# A nanobody interface with Hsp20

The target is the heat shock protein Hsp20 from Lewinellaceae.

Target sequence: MRHHKHRGEGRHHRGPGRRHRGHGRPPHGPRRPKHNVPVNILETETGFEARVFCIGFTKENVKINIVDDMLYISGTRTPVDEYPDFLLQEYPIKSFERWFQLSEKVDQQAVTAAFEDGVLVITAPKVAGAVRPEREITIE

Starting nanobody, numbered sequentially along its chain: QVQLVESGGGLVQAEGSLRLSCLVSGDVDDLIIMGWYRQAPGKQREFVARITFLDTTAYADSVRGRFTISKDNSKKTLYLQMGSLQPEDTAVYYCRLEDGREYWGQGTQVTVSS

Predicted starting complex, target first:
């Protein structure tokens, strides 16, 4: 149990990874646990696209659900009795969940998804009336 | 055939406590998202609490700090521990399961007297 060198004596940081605390938090909310895979979301003229980076999952063990106005994404890892002794493990072998509030502009019945190369791509089109027409205003 | 059956409702005095249960039966493998909703007479049904696959919880502002949602996956049972009950909590409470399809129970009445 050596104090400053490694996982051993003198260490007091055996708590969870990140804590959700006030003024030190990122502008986009609390930091996520590392097992909750990263997500990129963009808005386009006609909708929204989310990319969920979930390498190691298959299409069959990833689910998408919509509950009220929440888009919920989950992935399941089957527990195993024995894991390898990793020399380094930065990617946890664990289930994940992510959720996002859907804009009122989203046509929830038209949400689709595709899974390719460990990335789940979710497309959430806007309802037709949410696309703003451009119009030149005549000044008299 | 998936069924949700609520129990544990009843009449209780203000500041009292009650524990609701919701038993899930039938062919369901995962309890992805479960929640409690309530409907008072003449009002729309409103969200109360939700618990996710990985046990993340959410609460309506009106019940935060007083109610606790939990589940027991081995018993396929959802719970709502309700404390510091007020007359405004009087409603029919419904259990909901979302697992690719939406399932609702028939509801259990909670009445809080002043």
């Amino acid at each position: 149990m050596r104090h400053h060198k490694h996982r051993g004596e003198g260490r007091h940081h055996r708590g969870p990874g990140r804590r959700h605390r006030g003024h030190g938090r990122p502008p986009h909310g609390p930091r996520r646990p590392k097992h909750n895979v990263p997500v990129n979301i963009l808005e386009t003229e006609t909708g929204f696209e989310a990319r969920v980076f979930c390498i190691g999952f298959t299409k069959e063990n990833v689910k998408i659900n919509i509950v009220d106005d929440m888009l919920y994404i989950s992935g399941t890892r089957t527990p195993v009795d024995e894991y390898p002794d990793f020399l380094l493990q930065e990617y946890p072998i664990k289930s994940f969940e992510r959720w996002f509030q859907l804009s009122e502009k989203v046509d929830q019945q038209a949400v689709t998804a595709a899974f390719e190369d460990g990335v789940l791509v979710i497309t959430a089109p806007k309802v037709a009336g949410a696309v703003r027409p451009e119009r030149e205003i005549t000044i008299e | 055939q998936v069924q949700l059956v609520e129990s544990g409702g009843g009449l209780v005095q203000a500041e009292g406590s009650l524990r609701l249960s919701c038993l899930v039966s039938g062919d369901v493998d995962d309890l992805i998202i479960m929640g409690w909703y309530r409907q008072a007479p003449g009002k729309q049904r409103e969200f109360v609490a939700r618990i996710t696959f990985l046990d993340t919880t959410a609460y309506a502002d009106s019940v935060r700090g007083r109610f606790t949602i939990s589940k027991d996956n081995s018993k396929k049972t959802l719970y709502l521990q309700m404390g510091s009950l007020q007359p405004e909590d009087t409603a029919v409470y419904y259990c909901r399961l979302e697992d690719g399809r939406e399932y609702w129970g028939q509801g259990t009445q909670v009445t809080v007297s002043s």

All structures and outcomes here are computational predictions, untested by experiment.

## CDR2 and the strand carrying target Glu97

Step 1 makes the mutations F53A/L54Y in the starting nanobody, the initial parent. Binder Phe53 rests on target Thr76, while binder Leu54 lies along target Ser95, Phe96 and Glu97, with a backbone hydrogen bond to Glu97. The pair is predicted to weaken binding greatly, and no reliable pose emerges. Removing one ring and adding another next door may spoil the loop's fit. The parent stays.

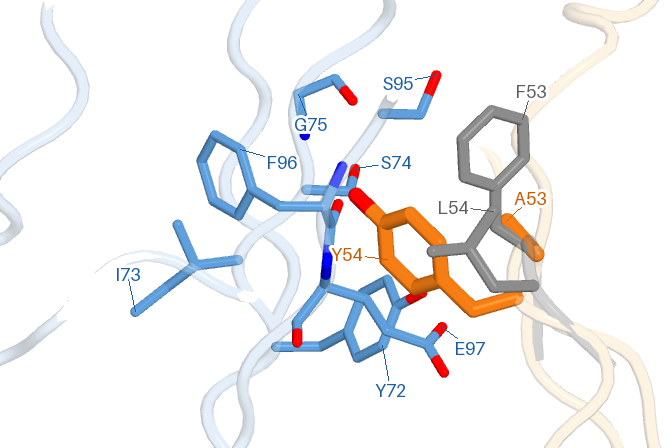
F53A/L54Y on the parent's pose near target Ser95, Phe96 and Glu97, with old side chains gray, new ones orange and target residues blue. Throughout, dashed lines are the polar contacts of just the one model drawn; a bond that most other predictions lack is treated as absent in the text.

Step 2 tries L54M/T56V/G100D. Beside Leu54, binder Thr56 hydrogen-bonds to target Glu97 and touches target Trp99. In CDR3, the backbone of Gly100 bonds to target Asn65. The variant ranks far worse and is dropped. It has no dependable pose, but valine lacks threonine's hydroxyl, so a lost bond to Glu97 is one possible cause.

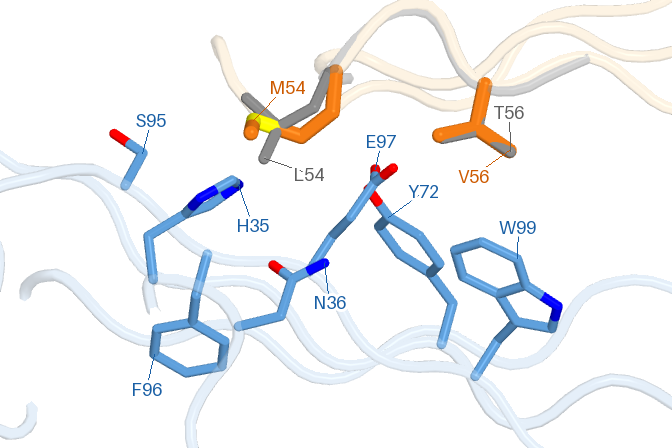
L54M and T56V on the parent's pose near target Phe96, Glu97 and Trp99.

In step 3, T52A/T56I replaces both binder threonines that bond to target Glu97. Thr52 also leans on target Tyr72. By the model, this variant is much less likely to bind, and it is discarded. Its position on the target is uncertain. A carboxylate at an interface generally needs hydrogen-bond donors, and neither new side chain offers one.

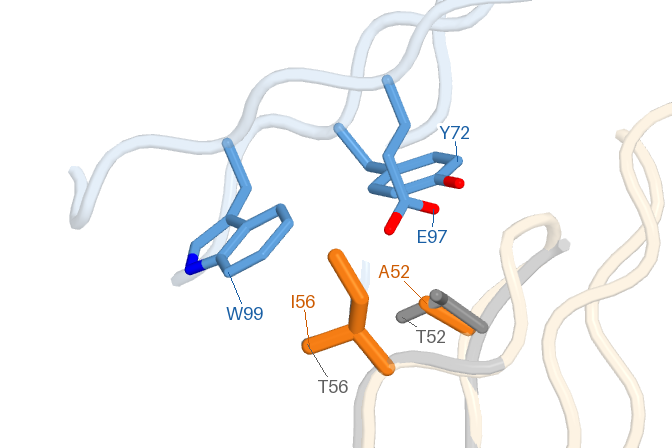
T52A/T56I on the parent's pose beside target Tyr72, Glu97 and Trp99.

## CDR1 and CDR2 across the target's strands

Step 4 introduces L31H/T56S. Binder Leu31, in CDR1, has no consistent contact, while Thr56 meets target Glu97 and Trp99. The modelled interface improves, and this variant becomes the parent.

Binder Ser56 keeps the hydroxyl and threonine's contacts. His31 now lies against target Lys63, Ser74 and Gly75, hydrogen-bonds to target Ser74 and Thr76, and makes a backbone bond to target Asn65. A flat ring that can donate and accept hydrogen bonds plausibly suits this polar patch, although the two mutations are not tested apart. The pose also shifts: binder Asp29 pairs with target Lys63, Arg50 moves from target Met70 to Tyr72, and Ile32 loses its contacts.

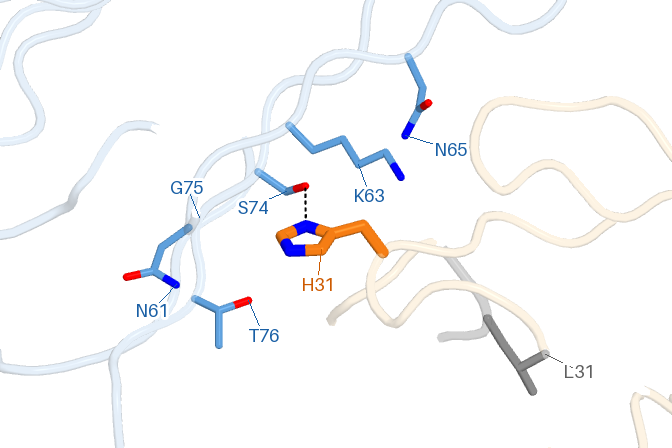
L31H, with the old binder laid onto the new pose, near target Lys63, Asn65, Ser74, Gly75 and Thr76.

Step 5 combines I33N/T52R. Binder Ile33 sits against target Val67 and Tyr72, and Thr52 links target Tyr72 and Glu97. These mutations are expected to reduce affinity sharply and are not kept. No credible pose results. Asparagine probably suits the nonpolar patch poorly, and arginine, despite a charge complementary to Glu97, may be too long.

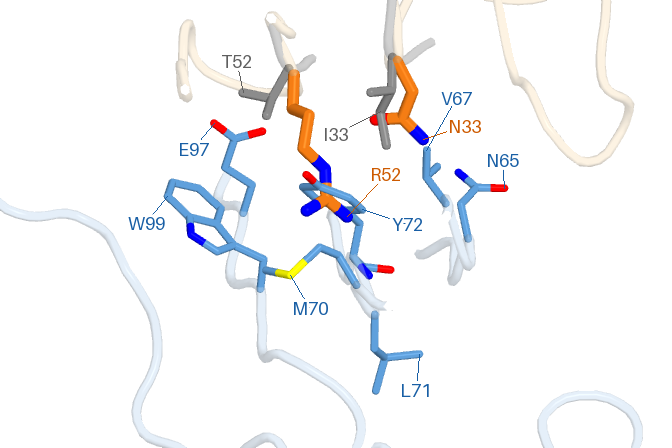
I33N/T52R on the parent's pose near target Val67, Tyr72 and Glu97.

Step 6, L54H/R96Y, alters both CDR2 and CDR3. Binder Leu54 covers target Ser95 to Glu97, and Arg96 forms a salt bridge with target Asp68. The variant ranks far below the parent, which is retained. It docks differently: binder His54 touches target Tyr72, Glu97 and Trp99 and hydrogen-bonds to Glu97, while Tyr96 finds no lasting partner. The histidine's new contacts apparently cannot make up for the lost salt bridge and the move away from target Ser95 and Phe96.

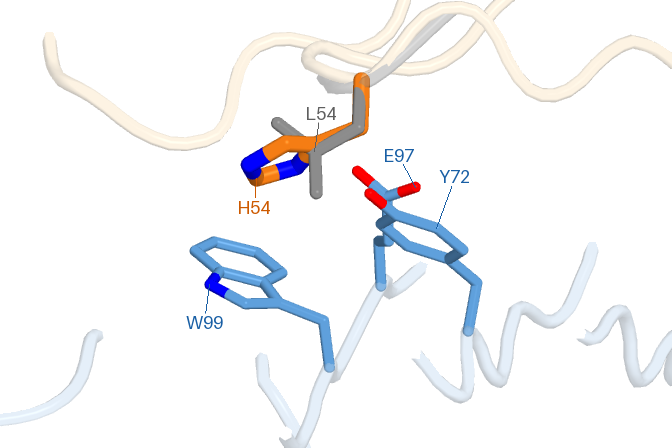
L54H, with the old binder laid onto the new pose, beside target Tyr72, Glu97 and Trp99.

Step 7 applies L54K/G100S to the same leucine and to the binder glycine whose backbone meets target Asn65. Predicted binding weakens greatly, so neither mutation is adopted. The model cannot place this variant with confidence. Lysine may pack less well than leucine, or the CDR3 loop may need glycine's flexibility.

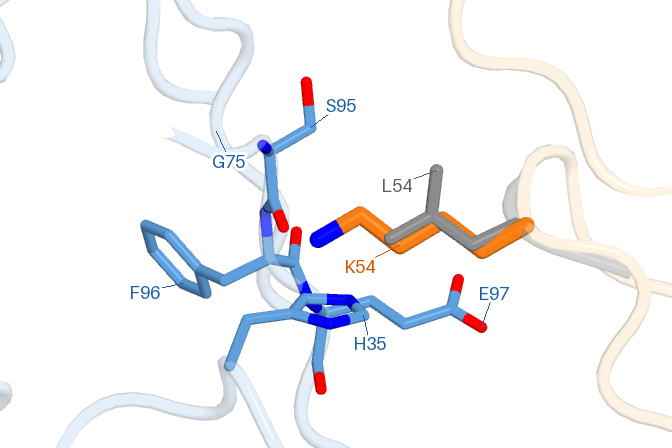
L54K on the parent's pose near target Ser95, Phe96 and Glu97.

## CDR3 and the rim of the interface

Step 8 makes A58K/E98F/D99L. Binder Ala58 has no regular contact, Glu98 touches target Val67, and Asp99 makes a backbone hydrogen bond to target Lys63. The modelled interface deteriorates, and the parent stands. Binder Phe98 still touches Val67, Lys58 and Leu99 engage nothing consistently, and Phe53 gains contact with target Ser95. The larger ring finds no new partner, but the contacts give no clear cause.

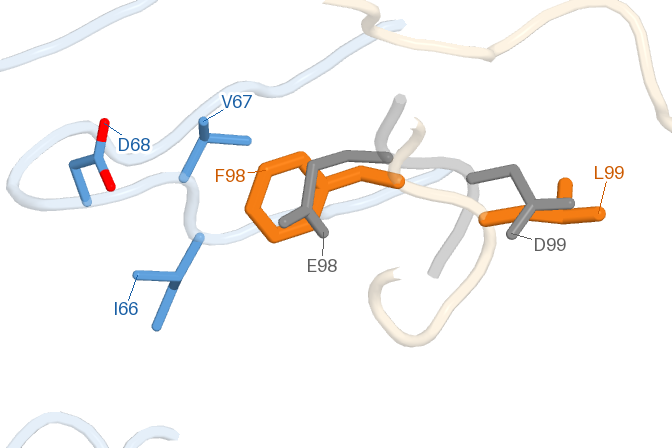
E98F and D99L near target Ile66, Val67 and Asp68.

Step 9 returns to CDR2 with T52N/F53M. Binder Thr52 contacts target Tyr72 and Glu97, while Phe53 now rests on target Ser74 and bonds to Glu97 through its backbone. This variant is far less likely to bind, by the model, and is set aside. No convincing pose is found. Asparagine can donate hydrogen bonds and methionine is hydrophobic, so shape may matter here as much as chemical class.

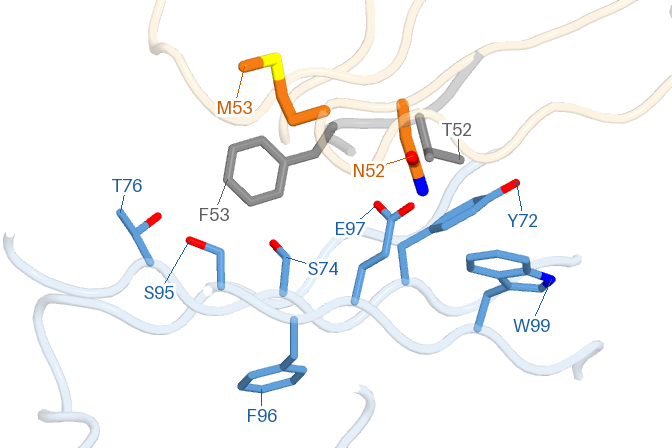
T52N/F53M on the parent's pose near target Tyr72, Ser74 and Glu97.

Step 10 tests I32Y/A58K/D99L. Of the three binder residues, only Asp99 steadily touches the target, through its backbone bond to Lys63. The combination is expected to enhance affinity, and all three mutations pass into the new parent.

None of the new residues makes a steady contact, but the pose shifts. Binder Asp30 and His31 settle against target Thr76, and Arg50 against target Trp99. His31 loses its hydrogen bond to Thr76, and the salt bridges from binder Asp29 to target Lys63 and from binder Arg50 to target Asp68 disappear. The benefit may be indirect, through loop shape. Since A58K/D99L also appears in step 8, the differing outcomes point to I32Y helping, E98F hurting, or both.

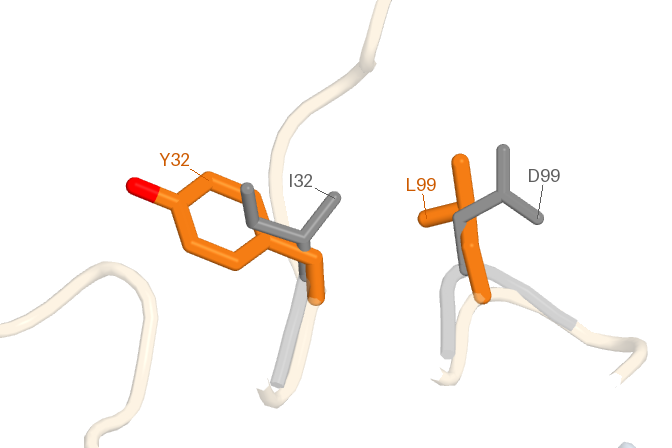
I32Y and D99L, with no target residue close enough to be drawn.

In step 11, D30Y/L54I/E98D touches all three loops. Binder Asp30 contacts target Thr76, Leu54 lies along target Ser95 to Glu97, and Glu98 meets target Val67. The variant ranks much worse and goes no further. Without a trustworthy pose, the cause is unclear. Tyrosine adds bulk, isoleucine branches closer to the backbone, and aspartate shortens the reach toward Val67.

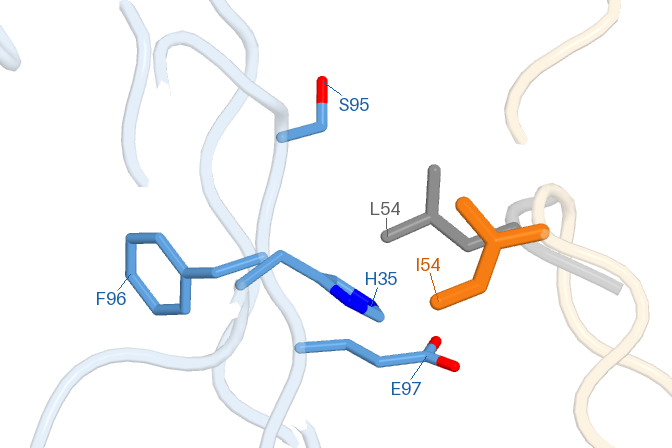
L54I on the parent's pose near target Ser95, Phe96 and Glu97.

## Around target Met70 and Asp68

Step 12 introduces D29S/R50W. Binder Asp29 no longer has a steady partner, and Arg50 lies against target Trp99. The pair is predicted to strengthen binding and is carried forward as the parent. Binder Trp50 contacts both target Met70 and Trp99, while Thr52 gives up a contact with Trp99 and Ser29 remains unengaged. A broad indole ring plausibly covers these hydrophobic side chains better than a charged arginine does, though D29S may also contribute.

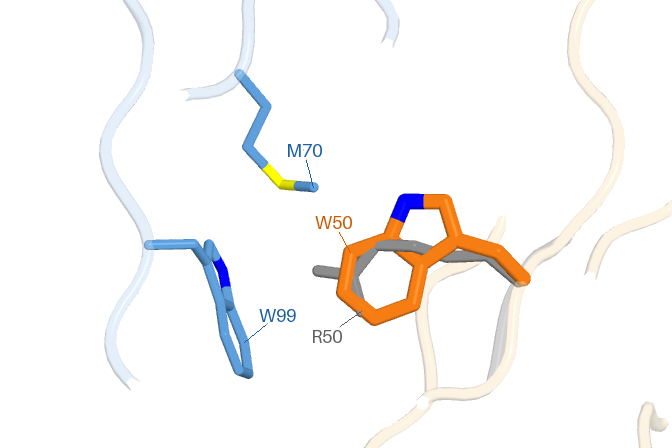
R50W beside target Met70 and Trp99.

Step 13 makes D55Q/R96K. Binder Asp55 has no persistent contact, and Arg96 pairs with target Asp68. The modelled interface deteriorates markedly, leaving the parent in place. Binder Lys96 keeps the salt bridge, and Gln55 remains unengaged. As the pose shifts, binder His31 regains its bond to target Thr76, but Asp30 leaves Thr76 and Phe53 leaves target Tyr72. These changes hardly explain so large a drop. Arginine's geometry may matter beyond its charge, or Asp55 may support the CDR2 loop.

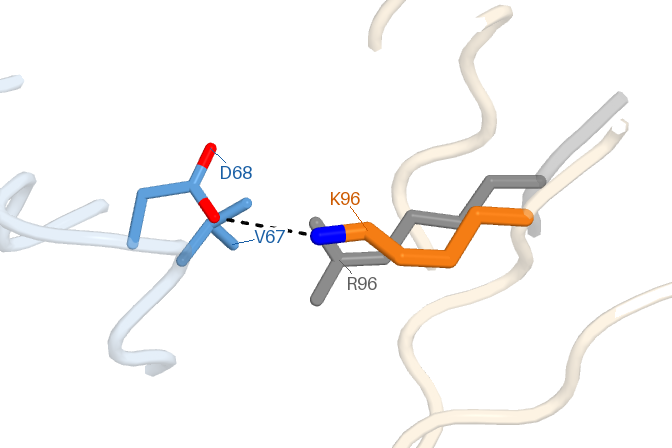
R96K near target Val67 and Asp68.

## The loops around target Tyr72 and Glu97

Step 14 tries L54D/G100R. Binder Leu54 lies along target Ser95 to Glu97, while Gly100 now only grazes target Asn65. A large loss of affinity is expected, and the variant is rejected. The model settles on no firm pose. Aspartate would put a negative charge close to target Glu97, and arginine adds bulk where there was no side chain.

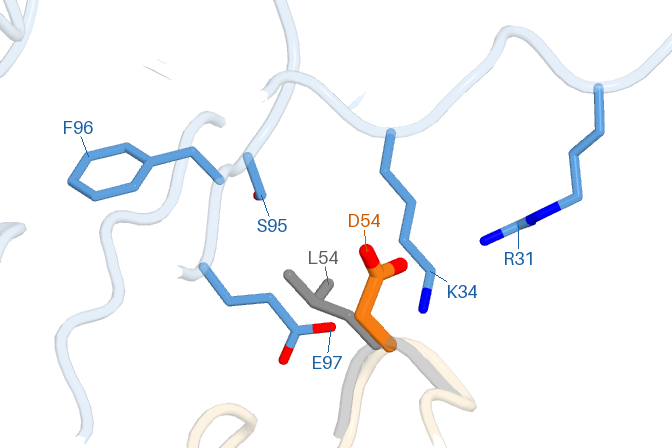
L54D on the parent's pose near target Lys34, Ser95, Phe96 and Glu97.

Step 15 changes CDR1 with D30E/I33R. Binder Asp30 touches target Thr76, and Ile33 rests on target Val67 and Tyr72. The result ranks far worse, so the parent continues. No pose is well supported. As with asparagine in step 5, a polar replacement for Ile33 probably forfeits hydrophobic packing.

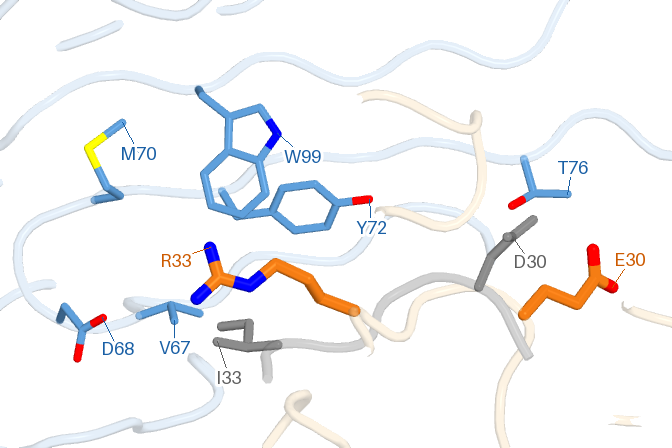
D30E/I33R near target Val67, Tyr72 and Thr76.

Step 16 makes T52W/L54N, replacing the binder threonine between target Tyr72 and Glu97 and the leucine along target Ser95 to Glu97. The model finds binding much less likely, and both mutations are dropped. The pose is unresolved. Tryptophan may crowd the threonine's site, while asparagine offers less nonpolar surface than leucine.

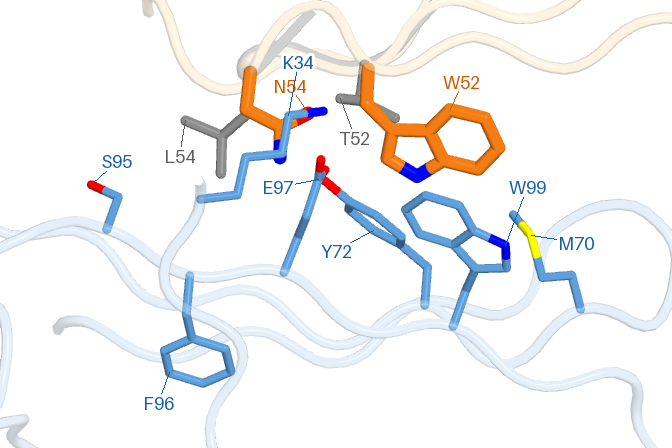
T52W/L54N on the parent's pose near target Tyr72, Phe96, Glu97 and Trp99.

Step 17 combines H31M/T52Y/E98I. Binder His31 lies against target Lys63 and Ser74 to Thr76, bonding to Ser74. Thr52 bonds to target Glu97, and Glu98 touches target Val67. The mutations are predicted to weaken binding severely, and the parent is kept. Again there is no reliable pose. Methionine cannot reproduce the histidine's polar bonding, and tyrosine would place its hydroxyl much farther out than threonine does.

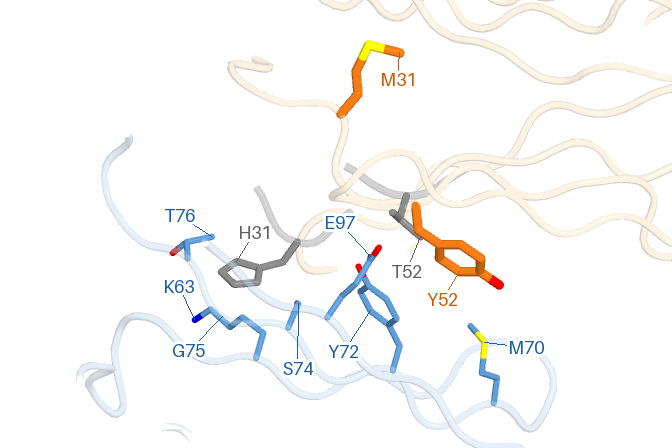
H31M and T52Y on the parent's pose near target Lys63, Tyr72, Ser74 and Glu97.

## What this target wants from a binder

The best design comes from step 12 and carries D29S/L31H/I32Y/R50W/T56S/A58K/D99L. It ranks far better than the starting nanobody, and its interface is predicted with confidence.

Final sequence: QVQLVESGGGLVQAEGSLRLSCLVSGDVSDHYIMGWYRQAPGKQREFVAWITFLDSTKYADSVRGRFTISKDNSKKTLYLQMGSLQPEDTAVYYCRLELGREYWGQGTQVTVSS

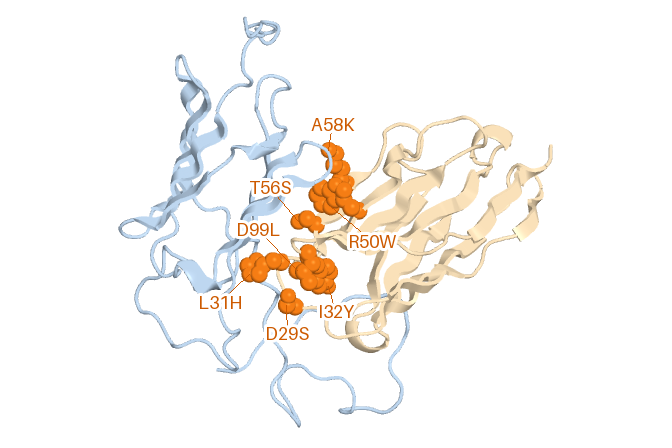
The final complex, with the target pale blue, the binder pale orange and side chains that differ from the start as orange spheres.

The predictions favor hydrophobic side chains over the target's nonpolar patches: binder Ile33 on target Val67 and Tyr72, Trp50 on target Met70 and Trp99, and Phe53 across target Tyr72, Ser74 and Thr76. They also favor leucine at binder position 54, along target Ser95 to Glu97.

At polar sites, they favor small hydroxyl-bearing residues, binder Thr52 and Ser56, facing target Glu97, and a polar ring, binder His31, at target Ser74. Target Asp68 is met by a salt bridge from binder Arg96 and a hydrogen bond from framework Tyr37. Binder Asp30 and Glu98 complete the interface at target Thr76 and Val67.

The predictions disfavor polar residues at binder position 33, loss of the hydroxyl at 56, and every replacement tried for Thr52, Phe53, Leu54 or Arg96, even conservative ones. Each was tested alongside other mutations, so these are recurring patterns rather than isolated effects. In this modelled interface, the safer course is to preserve those contacts and vary positions that touch the target little or not at all.